Q: The target is bacterial large ribosomal subunit protein uL18: MSQVDKTARRQKIKARSRAVVRGTQERPRLCVFRSLSQIYAQLIDDESGKTLMAASSMSKENAGLTGTKSEVSAAIGKQIAEKALAQGISRVVFDRNGFRYHGRIKALADGAREAGLIF

The starting minibinder is: SEYEEEAVKFTKRAFKEVAEYLKGRRSERYIKAFERLFKRAYRLYENGKITFSQFKRLAQKIYVRFEQ

A model of the two together, with the target as the first chain:
């Protein structure tokens, strides 16, 4: 069941995800993308199509950021949360972008929640 | 915008990293399919056929599909 469900669920999940996860200016979409070495987070207003703010482990401001990949991910989660709160945004809609909710993705989310984002 | 340019740079680097990682772990045909799908998505965006938001969603779907 799990293996057959995985294939069919992926097709269903893709369709529903496109229809379900959308951000607004008031409650933007927290979109996370990880590469093998780096992690990137954006707050997106899907109604305007604009990125309101972002935080990246690749940015120059984070050149001194050290630790495990999970620790770096948590720090990026904290950074995007602090930027959001500074602009009066406390609630977001979390979008894994098809990544599983564990490891570095979970670490980013935990860091954002610890810093005060609600989602 | 500035955020869009950064996101594009991040995405290009991420795809290059995965392509390199897959060498020796997947067939060359598998890796070339991955690279072709990304190149097609990027050309659509670069040529104005899709928006940045559409490109980002498409690139991420390709990335997740092949990274696993």
């Amino acid at each position: 069941m799990s293996q057959v469900d995985k294939t069919a669920r992926r097709q269903k999940i893709k369709a529903r995800s496109r229809a379900v996860v959308r951000g607004t200016q008031e409650r933007p979409r927290l979109c996370v993308f990880r590469s093998l070495s780096q992690i990137y987070a954006q707050l997106i207003d899907d109604e305007s199509g604009k990125t309101l703010m972002a935080a990246s482990s690749m940015s120059k401001e984070n050149a001194g950021l050290t630790g495990t990949k999970s620790e770096v991910s948590a720090a990026i989660g904290k950074q995007i949360a602090e930027k959001a709160l500074a602009q009066g945004i406390s609630r977001v809609v979390f979008d894994r972008n098809g990544f599983r909710y564990h490891g570095r993705i979970k670490a980013l989310a935990d860091g954002a929640r610890e810093a005060g984002l609600i989602f | 915008s500035e955020y869009e340019e950064e996101a594009v740079k991040f995405t290009k680097r991420a795809f290059k990293e995965v392509a390199e990682y897959l060498k020796g772990r997947r067939s060359e045909r598998y890796i070339k399919a991955f690279e072709r799908l990304f190149k097609r998505a990027y050309r659509l965006y670069e040529n104005g056929k899709i928006t940045f938001s559409q490109f980002k969603r498409l690139a991420q779907k390709i990335y997740v599909r092949f990274e696993q």

A: Every structure and outcome here is a computational prediction, with nothing measured in a lab.

Q: What does Ala14→Glu do in the binder's first helix?

A: Predicted binding is greatly reduced. Ala14 rests against target Ser35, and a longer, charged side chain probably does not fit there, though the variant cannot be placed reliably.

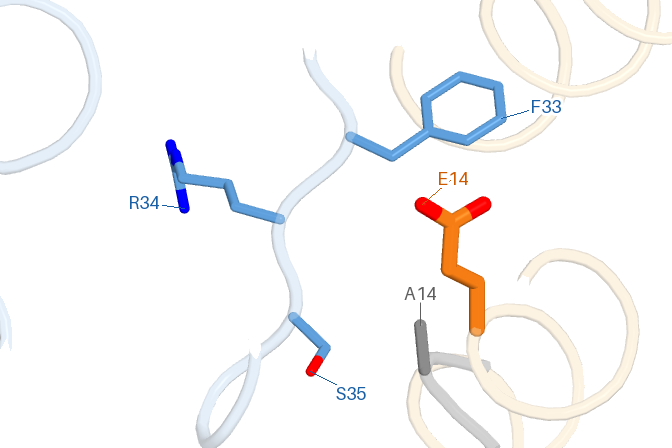
Ala14→Glu near target Phe33, Arg34 and Ser35, with the old side chain gray, the new one orange and target residues blue. Dashes in these pictures mark polar contacts in a single prediction; a bond that most other predictions lack is treated as absent in the text.

Q: And Phe10→Ile, one turn earlier?

A: It underperforms in silico. The Phe10 ring touches target Phe33, Ser35, Gln38, Ile39, Tyr40 and Met58. The variant's pose is uncertain, but a smaller, branched side chain plausibly covers this broad patch less well.

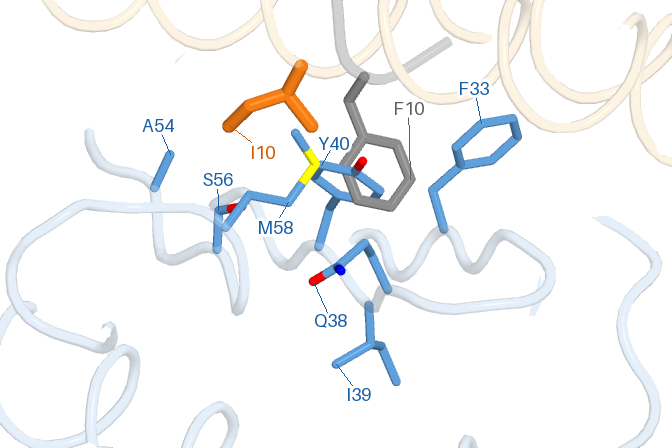
Phe10→Ile beside target Phe33, Tyr40 and Met58.

Q: What about reversing a charge in that helix with Glu6→Arg?

A: The predicted effect is strongly negative. Glu6 only grazes target Tyr40, and the variant has no dependable pose, so the contacts leave this unexplained.

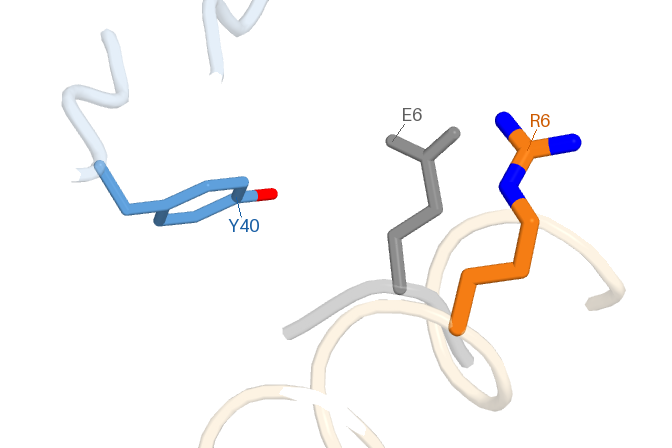
Glu6→Arg near target Tyr40, overlaid on the earlier pose.

Q: How does Glu17→Lys fare, further along?

A: It is computed to be highly unfavorable. Glu17 hydrogen-bonds to a target loop, at Ser35, Ser37 and the backbone of Leu36 and Ser37. Lysine's placement is unclear, but its charged amine cannot accept hydrogen bonds, which likely disrupts this network.

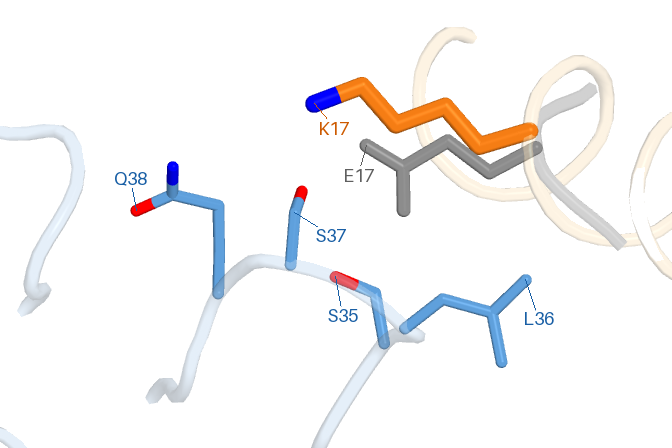
Glu17→Lys by target Ser35, Leu36 and Ser37, overlaid on the earlier pose.

Q: What happens with Phe52→Arg in the third helix?

A: It underperforms badly in silico, with no trustworthy pose. Phe52 merely brushes target Gln42 and Thr51, too little to explain the result. The ring might instead support the binder's own fold.

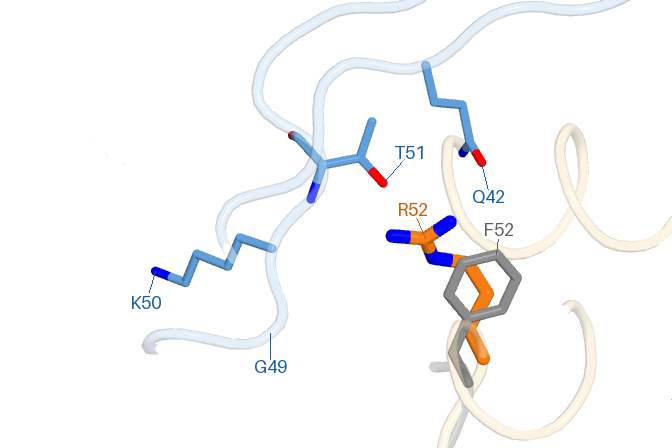
Phe52→Arg near target Gln42 and Thr51, overlaid on the earlier pose.

Q: And Ala7→Leu, back in the first helix?

A: Predicted binding is sharply reduced, so the starting design remains the incumbent. Ala7 sits against target Tyr40. Leucine probably crowds that ring, although its position is unresolved.

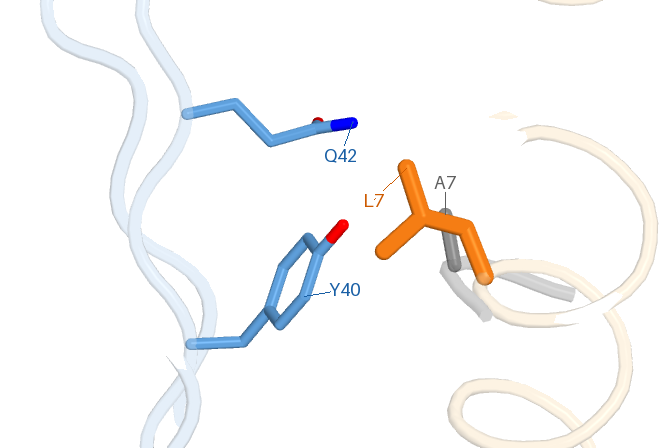
Ala7→Leu by target Tyr40 and Gln42, overlaid on the earlier pose.

Q: What does Lys56→Phe do in the third helix?

A: It is computed to be highly favorable, and this variant becomes the incumbent. Lysine's hydrogen bond to target Gln42 gives way to ring packing against Cys31, Phe33 and Tyr40 on the target's strands. That largely nonpolar surface appears to suit an aromatic ring better than a charge. Elsewhere, binder Arg57 gains a backbone hydrogen bond to target Asn97, while binder Ala14 loses touch with target Ser35.

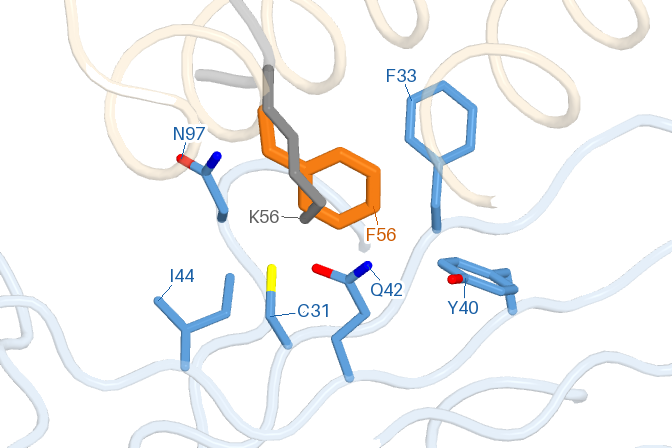
Lys56→Phe among target Cys31, Phe33, Tyr40 and Gln42.

Q: With Phe56 in place, what about neighboring Arg57→Asp?

A: The predicted effect is negative. Arg57 forms salt bridges with target Asp46 and Asp95 and hydrogen-bonds to the target's Val21 backbone, despite lying near target Arg29. Aspartate pairs with Arg29 but faces both acids, so repulsion and lost bonds likely outweigh the gain.

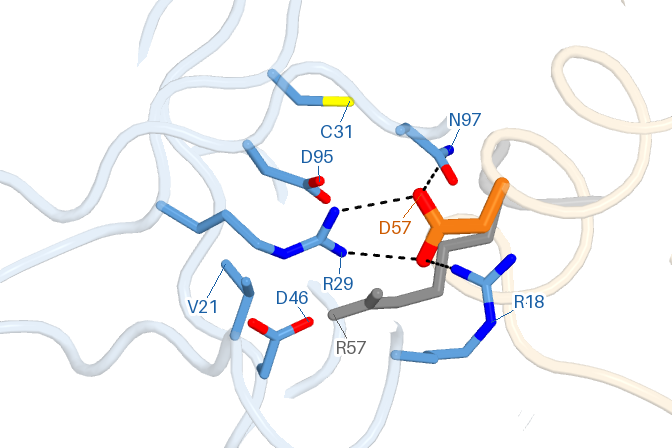
Arg57→Asp among target Arg29, Asp46 and Asp95.

Q: How does Gln60→Ala compare, a turn further on?

A: It outperforms the incumbent in silico and is carried forward. Glutamine's hydrogen bonds to target Asn97 and the Val32 backbone disappear, yet alanine still meets target Phe33, Asn97 and Phe99. Binder Ala14 also regains target Ser35, suggesting that the smaller residue lets the helices settle better.

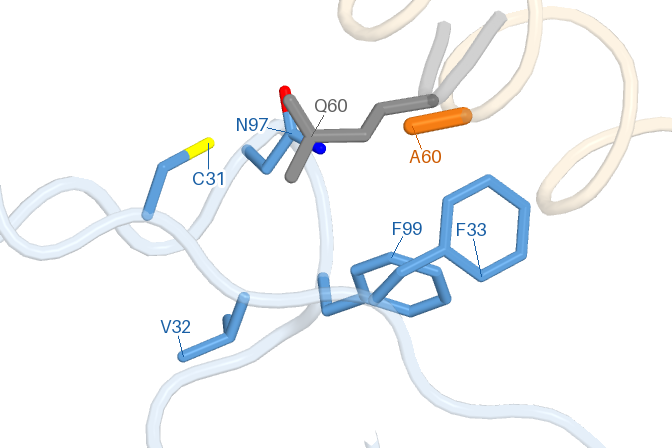
Gln60→Ala beside target Val32, Phe33, Asn97 and Phe99.

Q: What does Arg57→Trp do on that background?

A: Predicted binding is essentially unchanged, and the incumbent stays. Arginine's links to target Val21 and Asp95 are replaced by packing against target Lys14, Ala15 and Arg18. Binder Leu37 and Leu44 now reach target Gln11, suggesting a shifted pose with no net benefit.

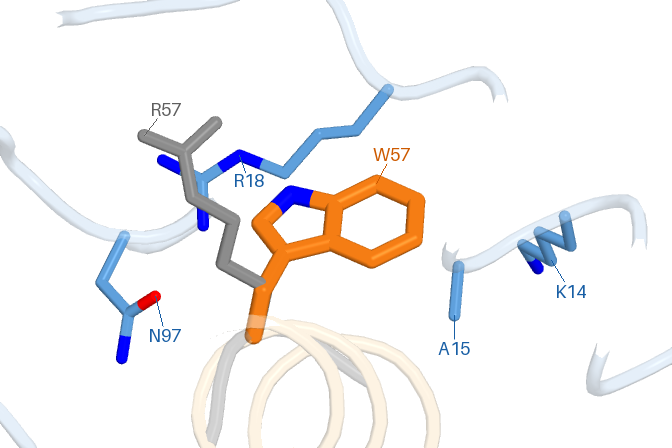
Arg57→Trp near target Lys14, Ala15 and Arg18, with the old binder overlaid on the new pose.

Q: And Phe10→Asn in the first helix?

A: This mutation is computed to be very unfavorable. Of the ring's broad patch, asparagine keeps only target Tyr40, and binder Ala7 and Ala14 lose their packing too. A small polar group seems unable to hold this helix in position.

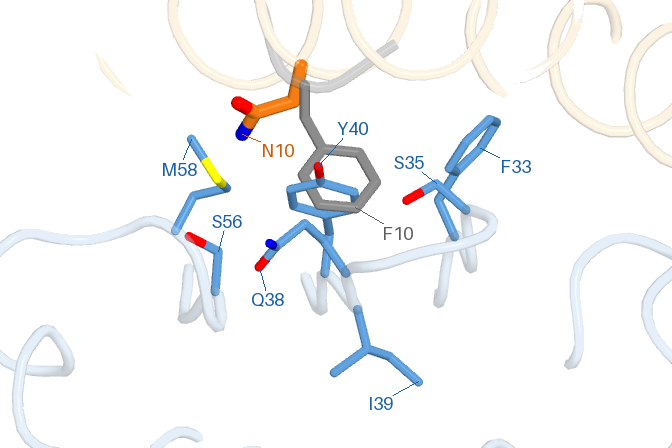
Phe10→Asn beside target Phe33, Tyr40 and Met58.

Q: What about Phe56→Asn in the third?

A: Predicted binding is reduced. Phenylalanine lies against target Cys31, Phe33, Tyr40 and Gln42, whereas asparagine hardly reaches the surface. This supports the idea that the site rewards nonpolar bulk.

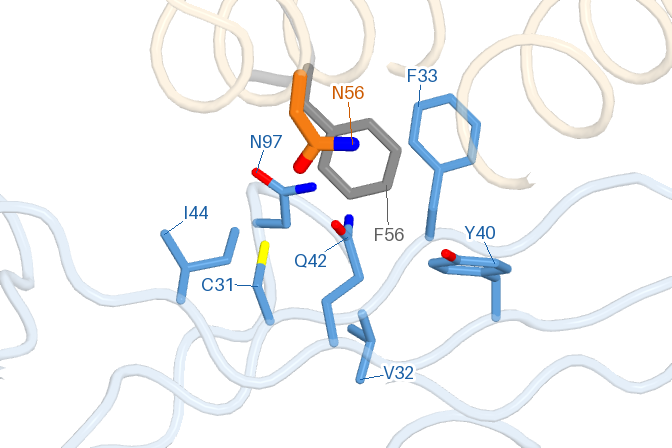
Phe56→Asn among target Cys31, Phe33, Tyr40 and Gln42.

Q: How does Phe10→Pro fare?

A: It underperforms by a wide margin in silico, and no reliable complex emerges. Proline lacks the aromatic ring that spans target Phe33, Tyr40 and Met58, and it may also distort the first helix.

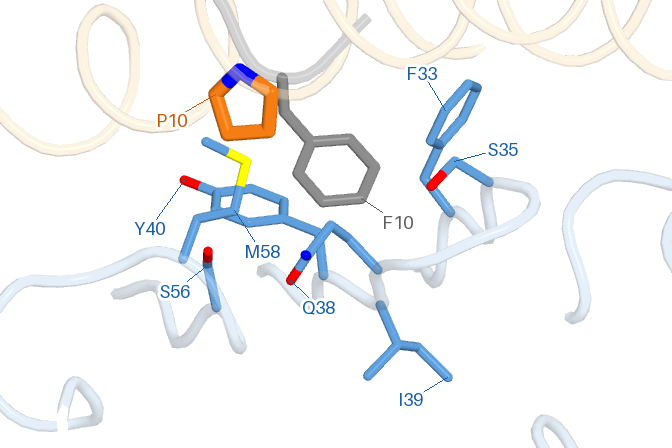
Phe10→Pro near target Phe33, Tyr40 and Met58.

Q: What happens with Tyr3→Ser, near the binder's N-terminus?

A: The predicted effect is neutral, so Tyr3 stays. Serine keeps contact with target Thr51 and the backbone hydrogen bond to target Tyr40, but loses target Leu52, Met53 and Ala54. That extra packing apparently adds little.

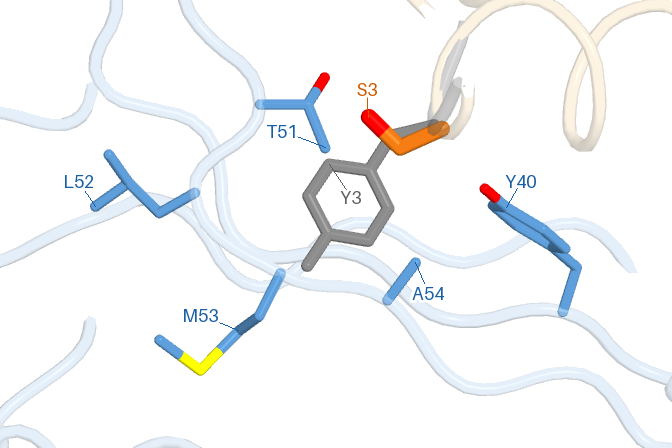
Tyr3→Ser by target Tyr40 and Thr51 through Ala54.

Q: And Ala60→Ser in the third helix?

A: Predicted binding is about the same, and alanine is retained. Serine still touches target Phe33, Asn97 and Phe99, and adds hydrogen bonds to Asn97. These may only repay the cost of taking its hydroxyl out of water.

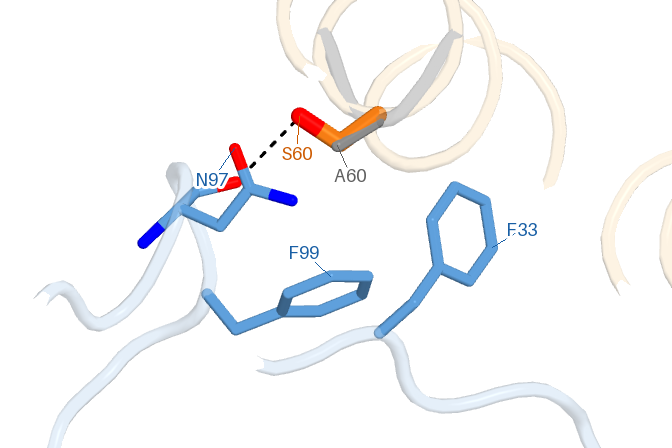
Ala60→Ser among target Phe33, Asn97 and Phe99.

Q: What does Tyr3→Asn do?

A: It performs on a par with the incumbent in silico and is not adopted. Like serine, asparagine keeps target Thr51 and the backbone bond to target Tyr40 while shedding the ring's other contacts, again suggesting that the ring is dispensable.

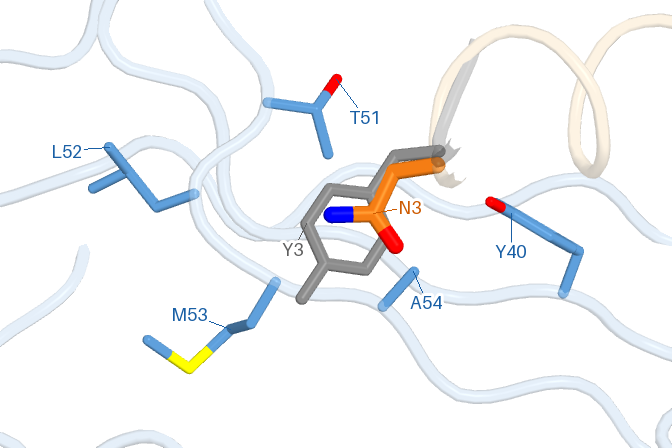
Tyr3→Asn by target Tyr40 and Thr51 through Ala54.

Q: How about Ala60→Asp?

A: The predicted effect is strongly negative. Aspartate gains a hydrogen bond to target Asn97 and a salt bridge with target Arg100, but of alanine's packing partners only Phe33 remains. Binder Phe10 and Ala14 also lose target Ser35. Burying a charge beside an aromatic ring probably costs more than the new bonds return.

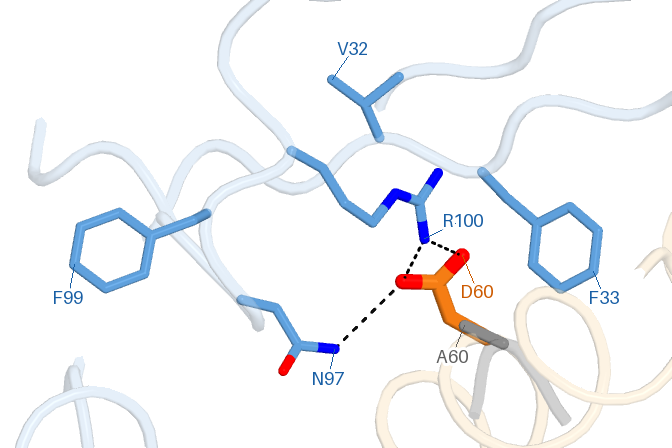
Ala60→Asp among target Phe33, Asn97, Phe99 and Arg100.

Q: Which design ranks best overall?

A: The variant with Lys56→Phe + Gln60→Ala, whose predicted binding is greatly improved over the start: SEYEEEAVKFTKRAFKEVAEYLKGRRSERYIKAFERLFKRAYRLYENGKITFSQFFRLAAKIYVRFEQ

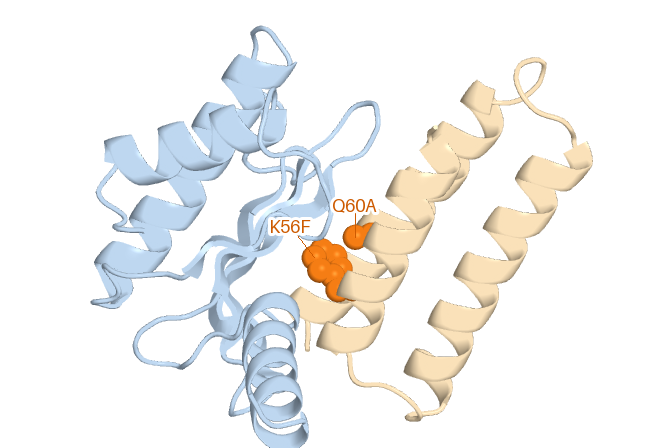
The final complex, with the target pale blue, the binder pale orange and the Lys56→Phe + Gln60→Ala side chains as orange spheres.

Q: What does this target want from a binder?

A: The predictions favor two helices covering the surface around target Phe33 and Tyr40, anchored by phenylalanines at binder positions 10 and 56. Beside these they favor small residues: alanine at 7 and 14, and alanine or serine at 60. At the edges, binder Glu17 suits the target's Ser35 to Ser37 loop, while binder position 57 takes arginine or tryptophan better than aspartate. Binder position 3 tolerates smaller polar residues.

The predictions argue against giving up either anchoring ring, adding bulk at 7, placing an acid at 14 or 60, or reversing the charge at 17. They also favor binder Glu6 and Phe52 over arginine, so a residue that makes little contact is not necessarily free to change.